# Varying an antibody Fv against the molybdopterin synthase sulfur carrier subunit

An arginine on a helix stands out in this site, offering both a positive charge and a long side chain to lean against. It belongs to the target, the molybdopterin synthase sulfur carrier subunit from Gammaproteobacteria. Every structure here is computed, and every binding outcome is inferred from those models rather than measured.

Target sequence: MALVCFNASLEKHAGCANLTVAAQNYRALLEELTQRLPQLTQEVLTPLALVIDGEIVQEPFLADFSADAELHFIEKIAAG

Starting Fv: VH: QVQLQESGAGLVKPSETLSLTCGVAGGSISRNAWSWIRQPPGKGLEWIGEISRNGITNYNPSLKSRVTISVDTSKSQFSLKLSSVTAADTAVYYCARLEQLSNKNISFDYWGQGTLVTVSS VL: DIQMTQSPSILSASVGDRVTITCRASQSISSWLAWYQQKPGKAPTLVIYDATSLYSGVPSRFSGTESGTEFTLTISSLQPDDFATYYCQQIFGLAFTFGQGTKLEIK

The two are predicted to dock like this:
Amino acid sequence: MALVCFNASLEKHAGCANLTVAAQNYRALLEELTQRLPQLTQEVLTPLALVIDGEIVQEPFLADFSADAELHFIEKIAAG
Amino acid sequence: QVQLQESGAGLVKPSETLSLTCGVAGGSISRNAWSWIRQPPGKGLEWIGEISRNGITNYNPSLKSRVTISVDTSKSQFSLKLSSVTAADTAVYYCARLEQLSNKNISFDYWGQGTLVTVSS
Amino acid sequence: DIQMTQSPSILSASVGDRVTITCRASQSISSWLAWYQQKPGKAPTLVIYDATSLYSGVPSRFSGTESGTEFTLTISSLQPDDFATYYCQQIFGLAFTFGQGTKLEIK
């Protein structure tokens, strides 16, 4: 199962430092996280980039990842 | 500039498998997710499912047990198989490109012309 | 599953009218809604994405709004080319769902 690691800001919403997930793509990840962690909403997550096994994906909406990936949400680099 | 075209048999017997292929021209199949959507005659649209370049699929729960979507990136094609069909599966079948149009969400920006598949004895 | 309820099912109007089509989601979907136009015998075409954003090449007489779980598509001055069936679609859930459609007819 993939491992999601939360930063301090997201940990407030999630109530945990990390969580294993069955999801293997971003859309499934959002569904699983928001169902299991109701305070962690799509509005909180969708502005963020996703780091997949150390690789930053600035626009992750169509991204896939392996069942054993390590995932982090980070702030996007501002386009302006 | 991106063009999608459905192909396959237009008539399928009950209990058999409906099989369609969507050819993608004028764009890269490897950068997008791809969907099948159907519309029974005179009725609304129903999303069947999607596939990413890497073979990750998401299916409509009401159809999940009967649906297989596959992709062949070397041929720029993706396919639908729907098993155990009945008359209720008679519809126009569309393929469509799922594209990220904003940083928050996605939409279908290109559709094939659609192909009618009739399930009849 | 997120249900999308469109109203009205059929709308009769004249060229030059302002028309509004409504779509309501069964739960919060934020701005994750698209509107499509479909003419008979043709594939749907994207009109609005992100609830309020016009797709490239769509005339400015089309607009979208959102308020809570209610979304609208408005045509400010109806043209002959606008008589079609309109569908909303939520893209918030893993399984996409469409509204049942609104047929916009000439009066």
């Amino acid at each position: 199962m993939a491992l999601v690691c939360f930063n301090a800001s997201l940990e407030k919403h999630a109530g945990c430092a990390n969580l294993t997930v069955a999801a293997q793509n971003y859309r499934a990840l959002l569904e699983e996280l928001t169902q299991r962690l109701p305070q962690l909403t799509q509005e909180v997550l969708t502005p963020l980039a996703l780091v997949i096994d150390g690789e930053i994906v600035q626009e992750p909406f169509l991204a896939d990842f392996s069942a054993d990936a390590e995932l982090h949400f980070i702030e996007k680099i501002a386009a302006g | 500039q991106v063009q999608l075209q459905e192909s396959g048999a237009g008539l399928v017997k009950p209990s058999e498998t409906l099989s369609l292929t969507c050819g993608v021209a004028g764009g890269s199949i490897s950068r997008n997710a791809w969907s099948w959507i159907r519309q029974p005659p005179g009725k609304g649209l129903e999303w069947i499912g999607e596939i990413s370049r890497n073979g990750i699929t998401n299916y409509n729960p009401s159809l999940k047990s009967r649906v297989t979507i596959s992709v062949d990136t070397s041929k720029s094609q993706f396919s639908l198989k729907l098993s155990s069909v009945t008359a209720a599966d008679t519809a126009v079948y569309y393929c469509a490109r799922l594209e990220q149009l904003s940083n928050k969400n996605i939409s279908f920006d290109y559709w094939g012309q659609g192909t009618l598949v009739t399930v009849s004895s | 599953d997120i249900q999308m309820t469109q109203s009205p099912s059929i709308l009769s109007a004249s060229v030059g009218d302002r028309v509004t089509i409504t779509c309501r989601a069964s739960q919060s979907i934020s701005s994750w809604l698209a509107w499509y136009q479909q003419k008979p015998g043709k594939a749907p075409t994207l009109v609005i994405y992100d609830a309020t954003s016009l797709y490239s090449g769509v005339p400015s007489r089309f607009s979208g709004t959102e308020s809570g779980t209610e979304f609208t598509l408005t045509i400010s001055s109806l043209q002959p080319d606008d008589f079609a069936t309109y569908y909303c679609q939520q893209i918030f859930g893993l399984a996409f769902t469409f509204g049942q459609g609104t047929k916009l007819e000439i009066k």

Numbering is sequential along each chain. Antibody residues are marked heavy or light, and all others belong to the target.

In the starting model, that arginine, Arg27, forms a salt bridge with heavy Glu50 and meets light Gly93, Leu94 and Phe96. Heavy CDR-H2 covers target Asp64, while CDR-H3 lies against a hydrophobic loop patch, target Phe61 and Leu62. Each trial is made from, and compared with, the current lead.

## Trial 1: heavy Asn32 to Tyr, Leu98 to Ser, Gln100 to Arg and Lys104 to Leu

This variant is predicted to bind more weakly than the start. Heavy Leu98 originally rests on target Leu62, and heavy Gln100 hydrogen bonds to Glu59, while the other two positions make little contact. The variant cannot be placed reliably, so lost hydrophobic cover is only a possible cause.

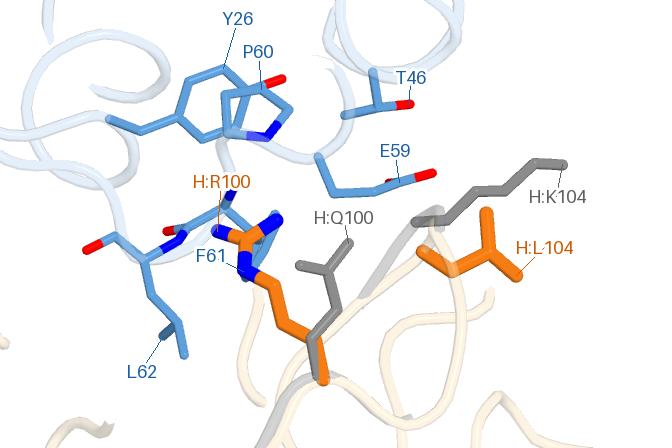
Heavy Gln100 to Arg and Lys104 to Leu are overlaid on the earlier pose near target Glu59 and Phe61, with old side chains gray, new ones orange and target residues blue. These views use one predicted model apiece and draw its polar contacts as dashes; the text goes by what most predictions agree on, which may be fewer bonds.

## Trial 2: heavy Ile56 to Tyr; light Phe96 to Asp

Predicted affinity is lower. In the lead, heavy Ile56 sits against target Gln24, Asn25 and Asp64, and light Phe96 against Arg27. Aspartate could complement arginine's charge, but it gives up the ring's broad surface. No dependable model of the new complex shows which mutation matters.

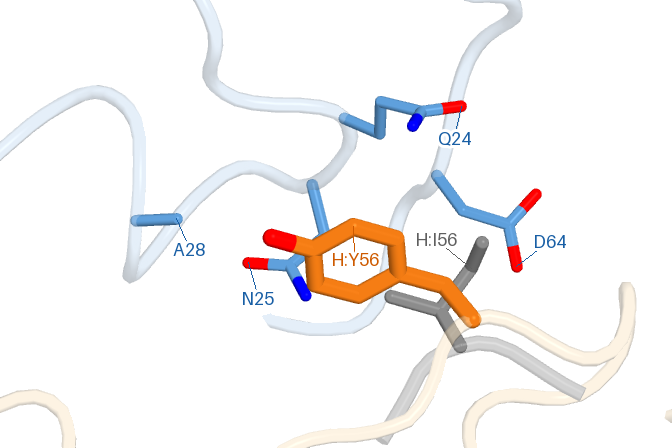
Heavy Ile56 to Tyr is shown with target Gln24, Asn25 and Asp64.

## Trial 3: heavy Gln100 to Glu and Asn103 to Pro

The pair is expected to reduce affinity. Heavy Gln100 hydrogen bonds to target Glu59, so glutamate there may bring repulsion. Proline could also constrain CDR-H3 where heavy Asn103 grazes target Glu59 and Lys76. The new binding geometry is uncertain.

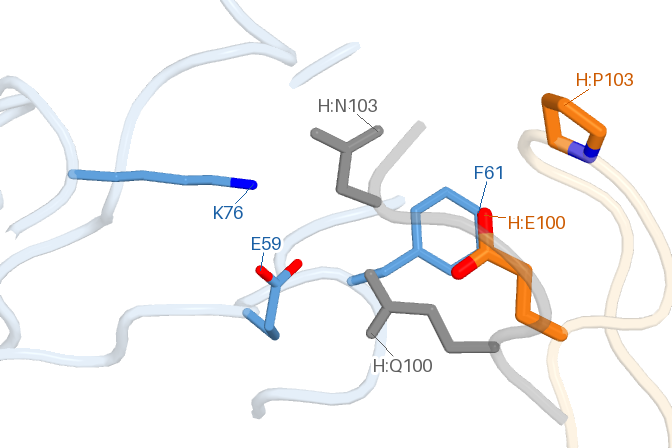
Heavy Gln100 to Glu and Asn103 to Pro appear with target Glu59, Phe61 and Lys76.

## Trial 4: heavy Arg31 to Tyr; light Ala95 to Gln

The result is a poorer predicted binder. Heavy Arg31 in CDR-H1 has no lasting target contact, and light Ala95 only brushes Arg27. With no trustworthy placement of the variant, the contacts leave this unexplained.

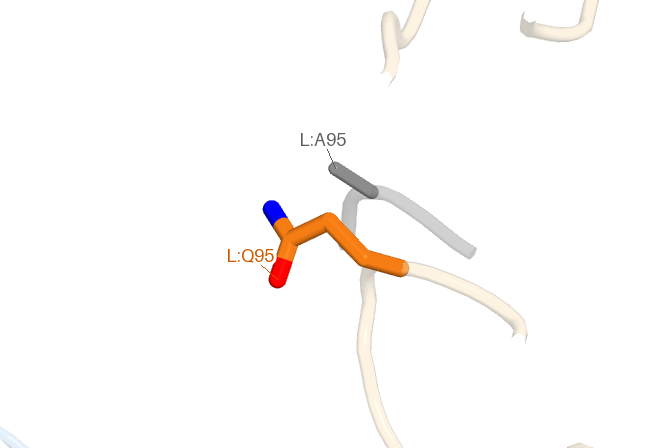
Light Ala95 to Gln is shown, with no target residue near enough to draw.

## Trial 5: heavy Ser52 to Thr, Gln100 to Glu, Asn103 to Asp and Lys104 to Ile

These mutations give a predicted loss, so the start remains the lead. They alter heavy Ser52 and Gln100, which hydrogen bond to target Asp64 and Glu59 respectively. CDR-H3 also becomes more negative beside that glutamate, making repulsion plausible, although the modelled complex is too uncertain to confirm it.

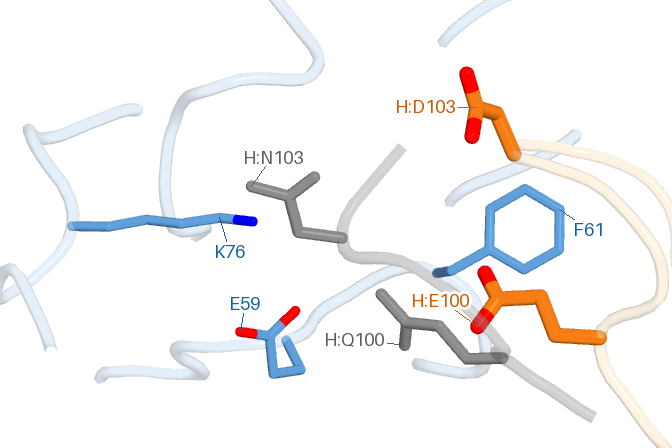
Heavy Gln100 to Glu and Asn103 to Asp are drawn with target Glu59, Phe61 and Lys76.

## Trial 6: heavy Ser52 to Tyr and Asn103 to Tyr; light Ser30 to Tyr and Trp32 to Thr

This combination is predicted to bind more tightly, and all four mutations carry forward. Heavy Tyr103 reaches target Thr46 and Pro47, and light Tyr30 lies against Glu43, where the smaller residues hardly met the target. Heavy Tyr52 trades a hydrogen bond to Asp64 for packing on Asn25, Leu62 and Asp64. Light Thr32 loses tryptophan's contacts with Thr46 and Phe61.

Elsewhere, new hydrogen bonds join heavy Asn58 to target Asn25 and heavy Gln100 to the Phe61 backbone. The added contacts probably outweigh the losses, but each mutation need not be helpful.

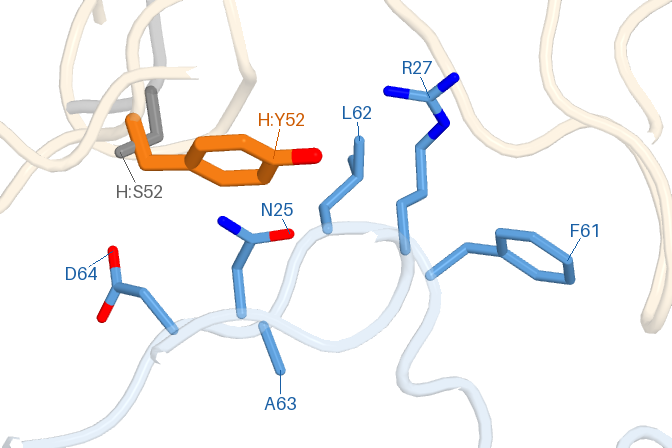
Heavy Ser52 to Tyr is shown beside target Asn25, Leu62 and Asp64.

## Trial 7: heavy Asn58 to Met and Tyr103 to Thr

Predicted affinity is far lower than the current lead's. Methionine is a poor substitute for the amide that hydrogen bonds to target Asn25, and threonine is probably too short to cover target Thr46 and Pro47. Either could matter, as the variant finds no convincing pose.

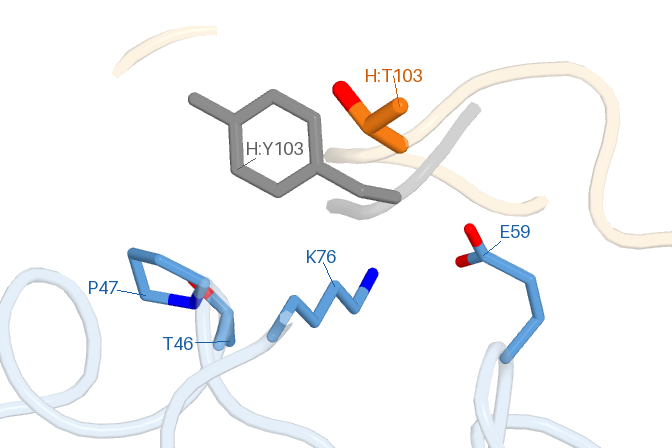
Heavy Tyr103 to Thr is overlaid on the earlier pose near target Thr46 and Pro47.

## Trial 8: heavy Tyr103 to Asn; light Tyr30 to Lys

This variant is predicted to bind more weakly. Light Lys30 adds a salt bridge to target Glu43, and heavy Asn103 makes a backbone hydrogen bond with Lys76. However, the packing on target Thr46 and Pro47 disappears, as does heavy Asn58's bond to Asn25. Polar contacts compete with water, which may be why the new ones fail to compensate.

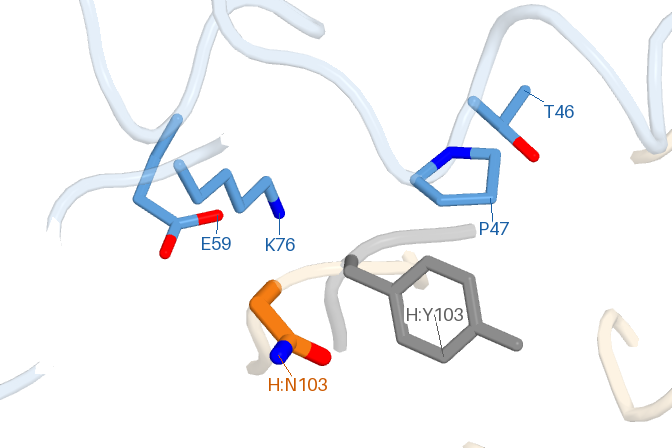
Heavy Tyr103 to Asn appears with target Thr46, Pro47 and Lys76.

## Trial 9: heavy Asn58 to Phe and Ile106 to Val; light Tyr30 to Gly and Phe92 to Tyr

Together these are expected to reduce affinity. Heavy Phe58 replaces a hydrogen bond with packing on target Asn25 and Ala28. Heavy Val106 keeps Phe61 but lets go of Arg27 and Leu62, light Gly30 loses Glu43, and light Tyr92 preserves the Gln42 contacts. The trimmed side chains may cost more than is recovered elsewhere, including a salt bridge from heavy Arg53 to target Asp64.

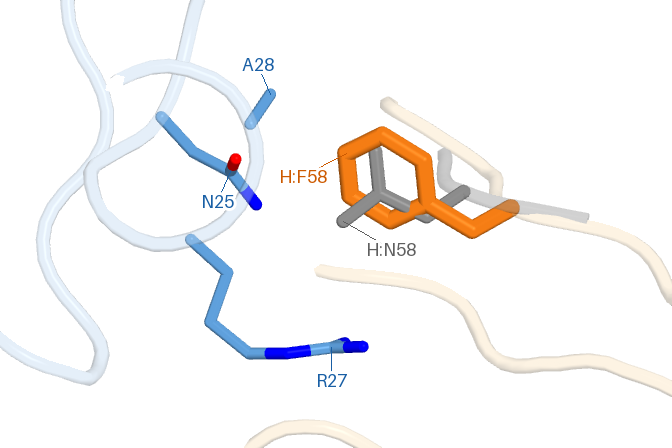
Heavy Asn58 to Phe is drawn with target Asn25, Arg27 and Ala28.

## Trial 10: heavy Arg53 to Asn; light Leu94 to Asp

A large predicted loss follows. Heavy Arg53 only skims target Asp64, whereas light Leu94 nestles against Arg27, Ala28 and Glu31 on the helix. Aspartate would remove hydrophobic surface and put an acid beside target Glu31. That seems the likelier cause, though no reliable pose supports it.

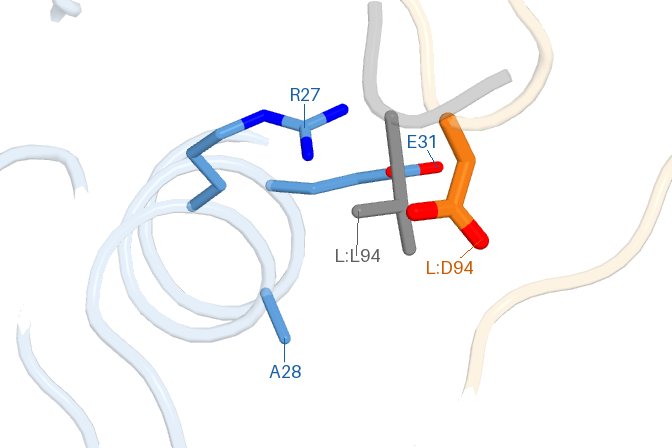
Light Leu94 to Asp is shown with target Arg27, Ala28 and Glu31.

## Trial 11: heavy Ala33 to Ile and Tyr52 to Trp

This pair makes a poorer predicted binder. Heavy Ile33 firms up a marginal contact with target Leu62, and heavy Trp52 leaves Asp64 while spreading onto Arg27, Phe61 and Ala63. Salt bridges appear elsewhere, but hydrogen bonds to target Asn25, Gln42 and Glu59 vanish, and heavy Glu99 approaches the like-charged Glu59. The added bulk may be unsettling the wider interface.

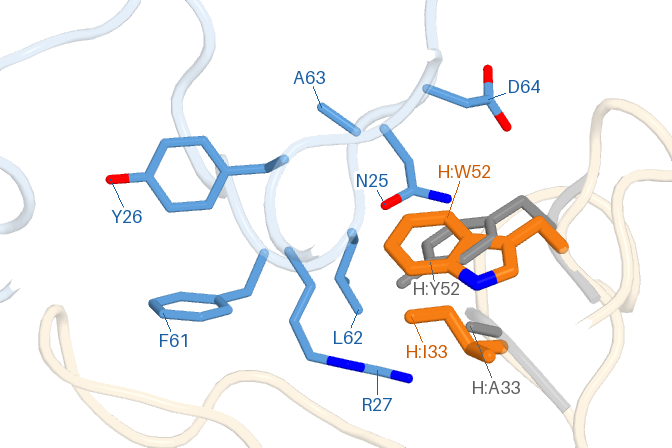
Heavy Ala33 to Ile and Tyr52 to Trp appear with target Asn25, Arg27, Phe61 and Leu62.

## Trial 12: heavy Ala33 to Leu and Tyr52 to Ser

This variant is predicted to bind much more tightly and becomes the current lead. Heavy Leu33 settles onto target Leu62, which alanine scarcely reached. Heavy Ser52 regains its hydrogen bond to Asp64, and heavy Ile56 closes onto Asn25 and Asp64, although light Gly93 loses its backbone bond to Arg27.

Isoleucine also reached target Leu62 in trial 11, so that contact alone is not enough. Pairing a larger heavy residue 33 with a small heavy residue 52 may be what fits.

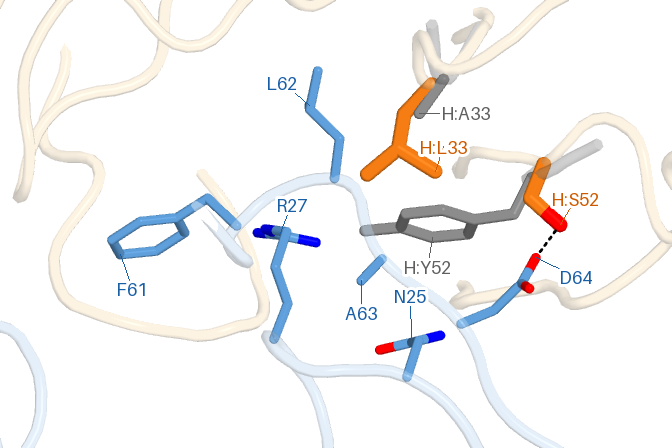
Heavy Ala33 to Leu and Tyr52 to Ser are shown with target Leu62 and Asp64.

## Trial 13: heavy Ile56 to Thr, Tyr103 to Phe and Asn105 to Asp; light Leu94 to Tyr

Predicted affinity drops sharply. Light Tyr94 keeps its backbone bond to target Arg27 and its contact with Glu31, but no longer packs against Arg27 or Ala28. Heavy Thr56 loses Asp64, as does the hydrogen bond from heavy Asn54. Heavy Phe103 moves from target Thr46 and Pro47 to Glu59, and heavy Asp105 has no steady partner. The damage is probably shared among several patches.

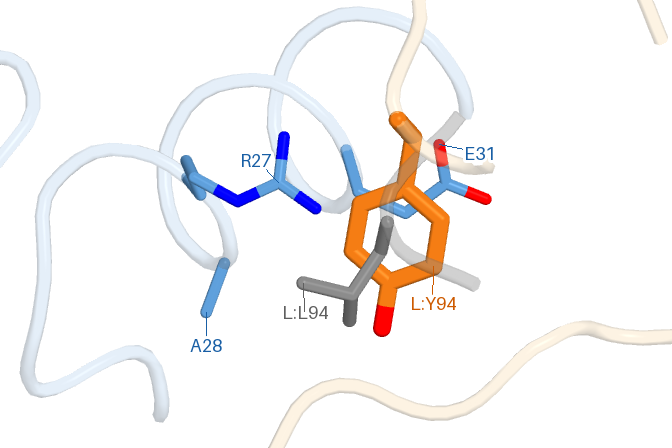
Light Leu94 to Tyr is drawn beside target Arg27, Ala28 and Glu31.

## Trial 14: heavy Leu98 to Ile, Tyr103 to Phe and Asn105 to Tyr; light Tyr30 to Ile

The set is expected to reduce affinity. Heavy Phe103 still covers target Thr46 and Pro47, light Ile30 still meets Glu43, and heavy positions 98 and 105 remain marginal. Losing the hydroxyls at heavy 103 and light 30 might matter, but such similar contacts offer no clear explanation.

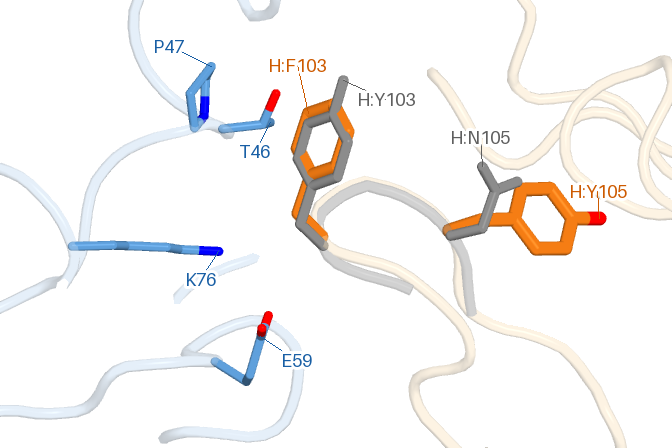
Heavy Tyr103 to Phe and Asn105 to Tyr appear with target Thr46 and Pro47.

## Trial 15: heavy Tyr103 to Phe and Asn105 to Tyr; light Tyr30 to Arg and Leu94 to Lys

This is a much poorer predicted binder, and its placement is uncertain. The positive charges replace residues touching target Glu43 and Glu31, which looks complementary on paper. Trial 14 shares both heavy mutations and loses less, so suspicion falls on the light chain, particularly the removal of leucine from the target helix.

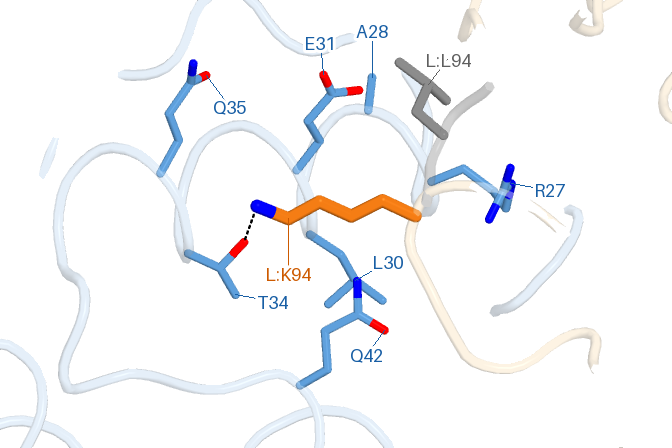
Light Leu94 to Lys is shown with target Arg27, Ala28 and Glu31.

## Trial 16: heavy Glu50 to Arg and Ile56 to Leu

The variant is predicted to bind more weakly, and it adopts a different pose. Heavy Glu50's salt bridge with target Arg27 gives way to neighbouring positive charges, although heavy Arg50 pairs with Asp64. Heavy Leu56 loses isoleucine's hold on target Gln24, Asn25 and Asp64. Charge reversal plausibly drives the rearrangement, but it is not tested alone.

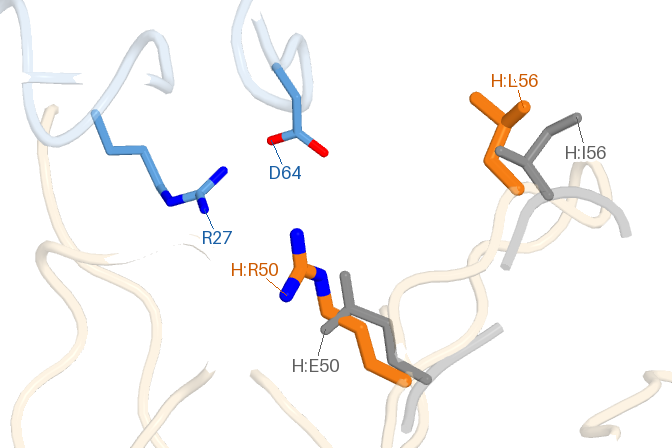
Heavy Glu50 to Arg and Ile56 to Leu are drawn with target Arg27 and Asp64, the old binder overlaid on the new pose.

## Trial 17: light Thr32 to Trp and Gly93 to Ala

The pair is expected to enhance affinity, and both mutations enter the lead. Light Trp32 spans target Thr46 and Phe61, where threonine made no lasting contact, and light Ala93 restores a backbone hydrogen bond to Arg27. Heavy Leu98 gains packing on Phe61 and Leu62, while heavy Gln100 and Ile106 each lose some. The indole probably fills a gap, and alanine may steady CDR-L3.

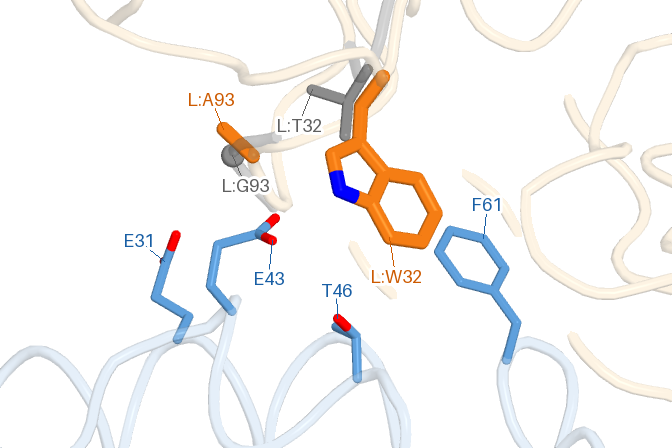
Light Thr32 to Trp and Gly93 to Ala appear with target Glu31, Thr46 and Phe61.

## Trial 18: heavy Thr57 to Pro and Lys104 to His

These bring a large predicted loss, and the lead stands. Both positions only graze the target before and after. Elsewhere, backbone hydrogen bonds between heavy Gln100 and target Phe61, and between light Ala93 and target Arg27, disappear, and heavy Gln100 replaces heavy Leu98 in packing on Phe61. This suggests an indirect effect through loop shape.

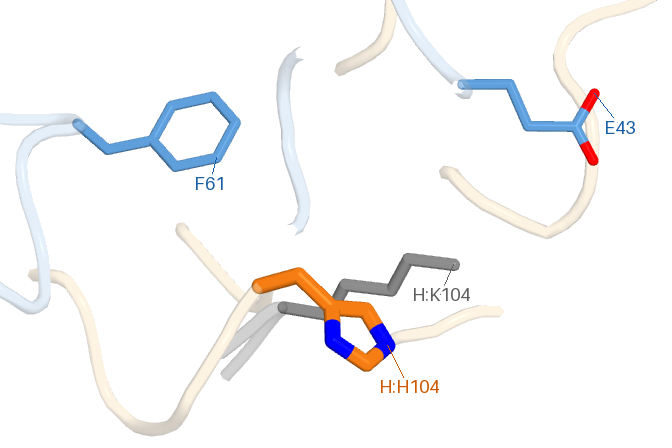
Heavy Lys104 to His is shown with target Glu43 and Phe61.

## The best predicted design

The trial 17 variant ranks highest and is predicted to bind far more tightly than the start.

Final Fv: VH: QVQLQESGAGLVKPSETLSLTCGVAGGSISRNLWSWIRQPPGKGLEWIGEISRNGITNYNPSLKSRVTISVDTSKSQFSLKLSSVTAADTAVYYCARLEQLSYKNISFDYWGQGTLVTVSS VL: DIQMTQSPSILSASVGDRVTITCRASQSIYSWLAWYQQKPGKAPTLVIYDATSLYSGVPSRFSGTESGTEFTLTISSLQPDDFATYYCQQIFALAFTFGQGTKLEIK

Its net mutations are heavy Ala33 to Leu and Asn103 to Tyr, and light Ser30 to Tyr and Gly93 to Ala.

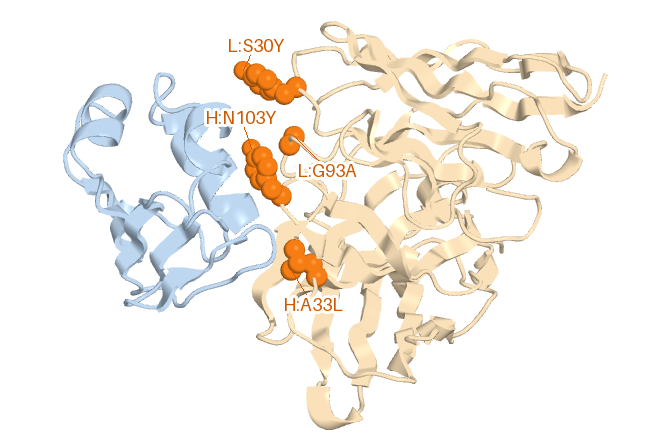
The final complex shows the target in pale blue, the binder in pale orange and side chains that differ from the start as orange spheres.

## What this target wants from a binder

Since mutations always come in groups here, single-position preferences are inferences. Around target Arg27, the predictions favor an acid at heavy 50, hydrophobic cover from light Leu94 and Phe96, and backbone hydrogen bonds from CDR-L3.

For target Phe61 and Leu62, they favor nonpolar partners: heavy Leu33, Leu98 and Ile106, plus light Trp32. Neutral heavy Gln100 bonds to the backbone there. Target Asn25 and Asp64 suit compact polar residues, heavy Ser52, Asn54 and Asn58, with heavy Ile56 packed alongside. Aromatics cover the remaining stretch: light Phe92 on target Gln42, light Tyr30 on Glu43, and heavy Tyr103 on Thr46 and Pro47, with a hydrogen bond to the threonine.

The predictions disfavor added acids near target Glu59, a positive charge at heavy 50, charged or aromatic replacements for light Leu94, simultaneous bulk at heavy 33 and 52, and proline at heavy 57 or 103.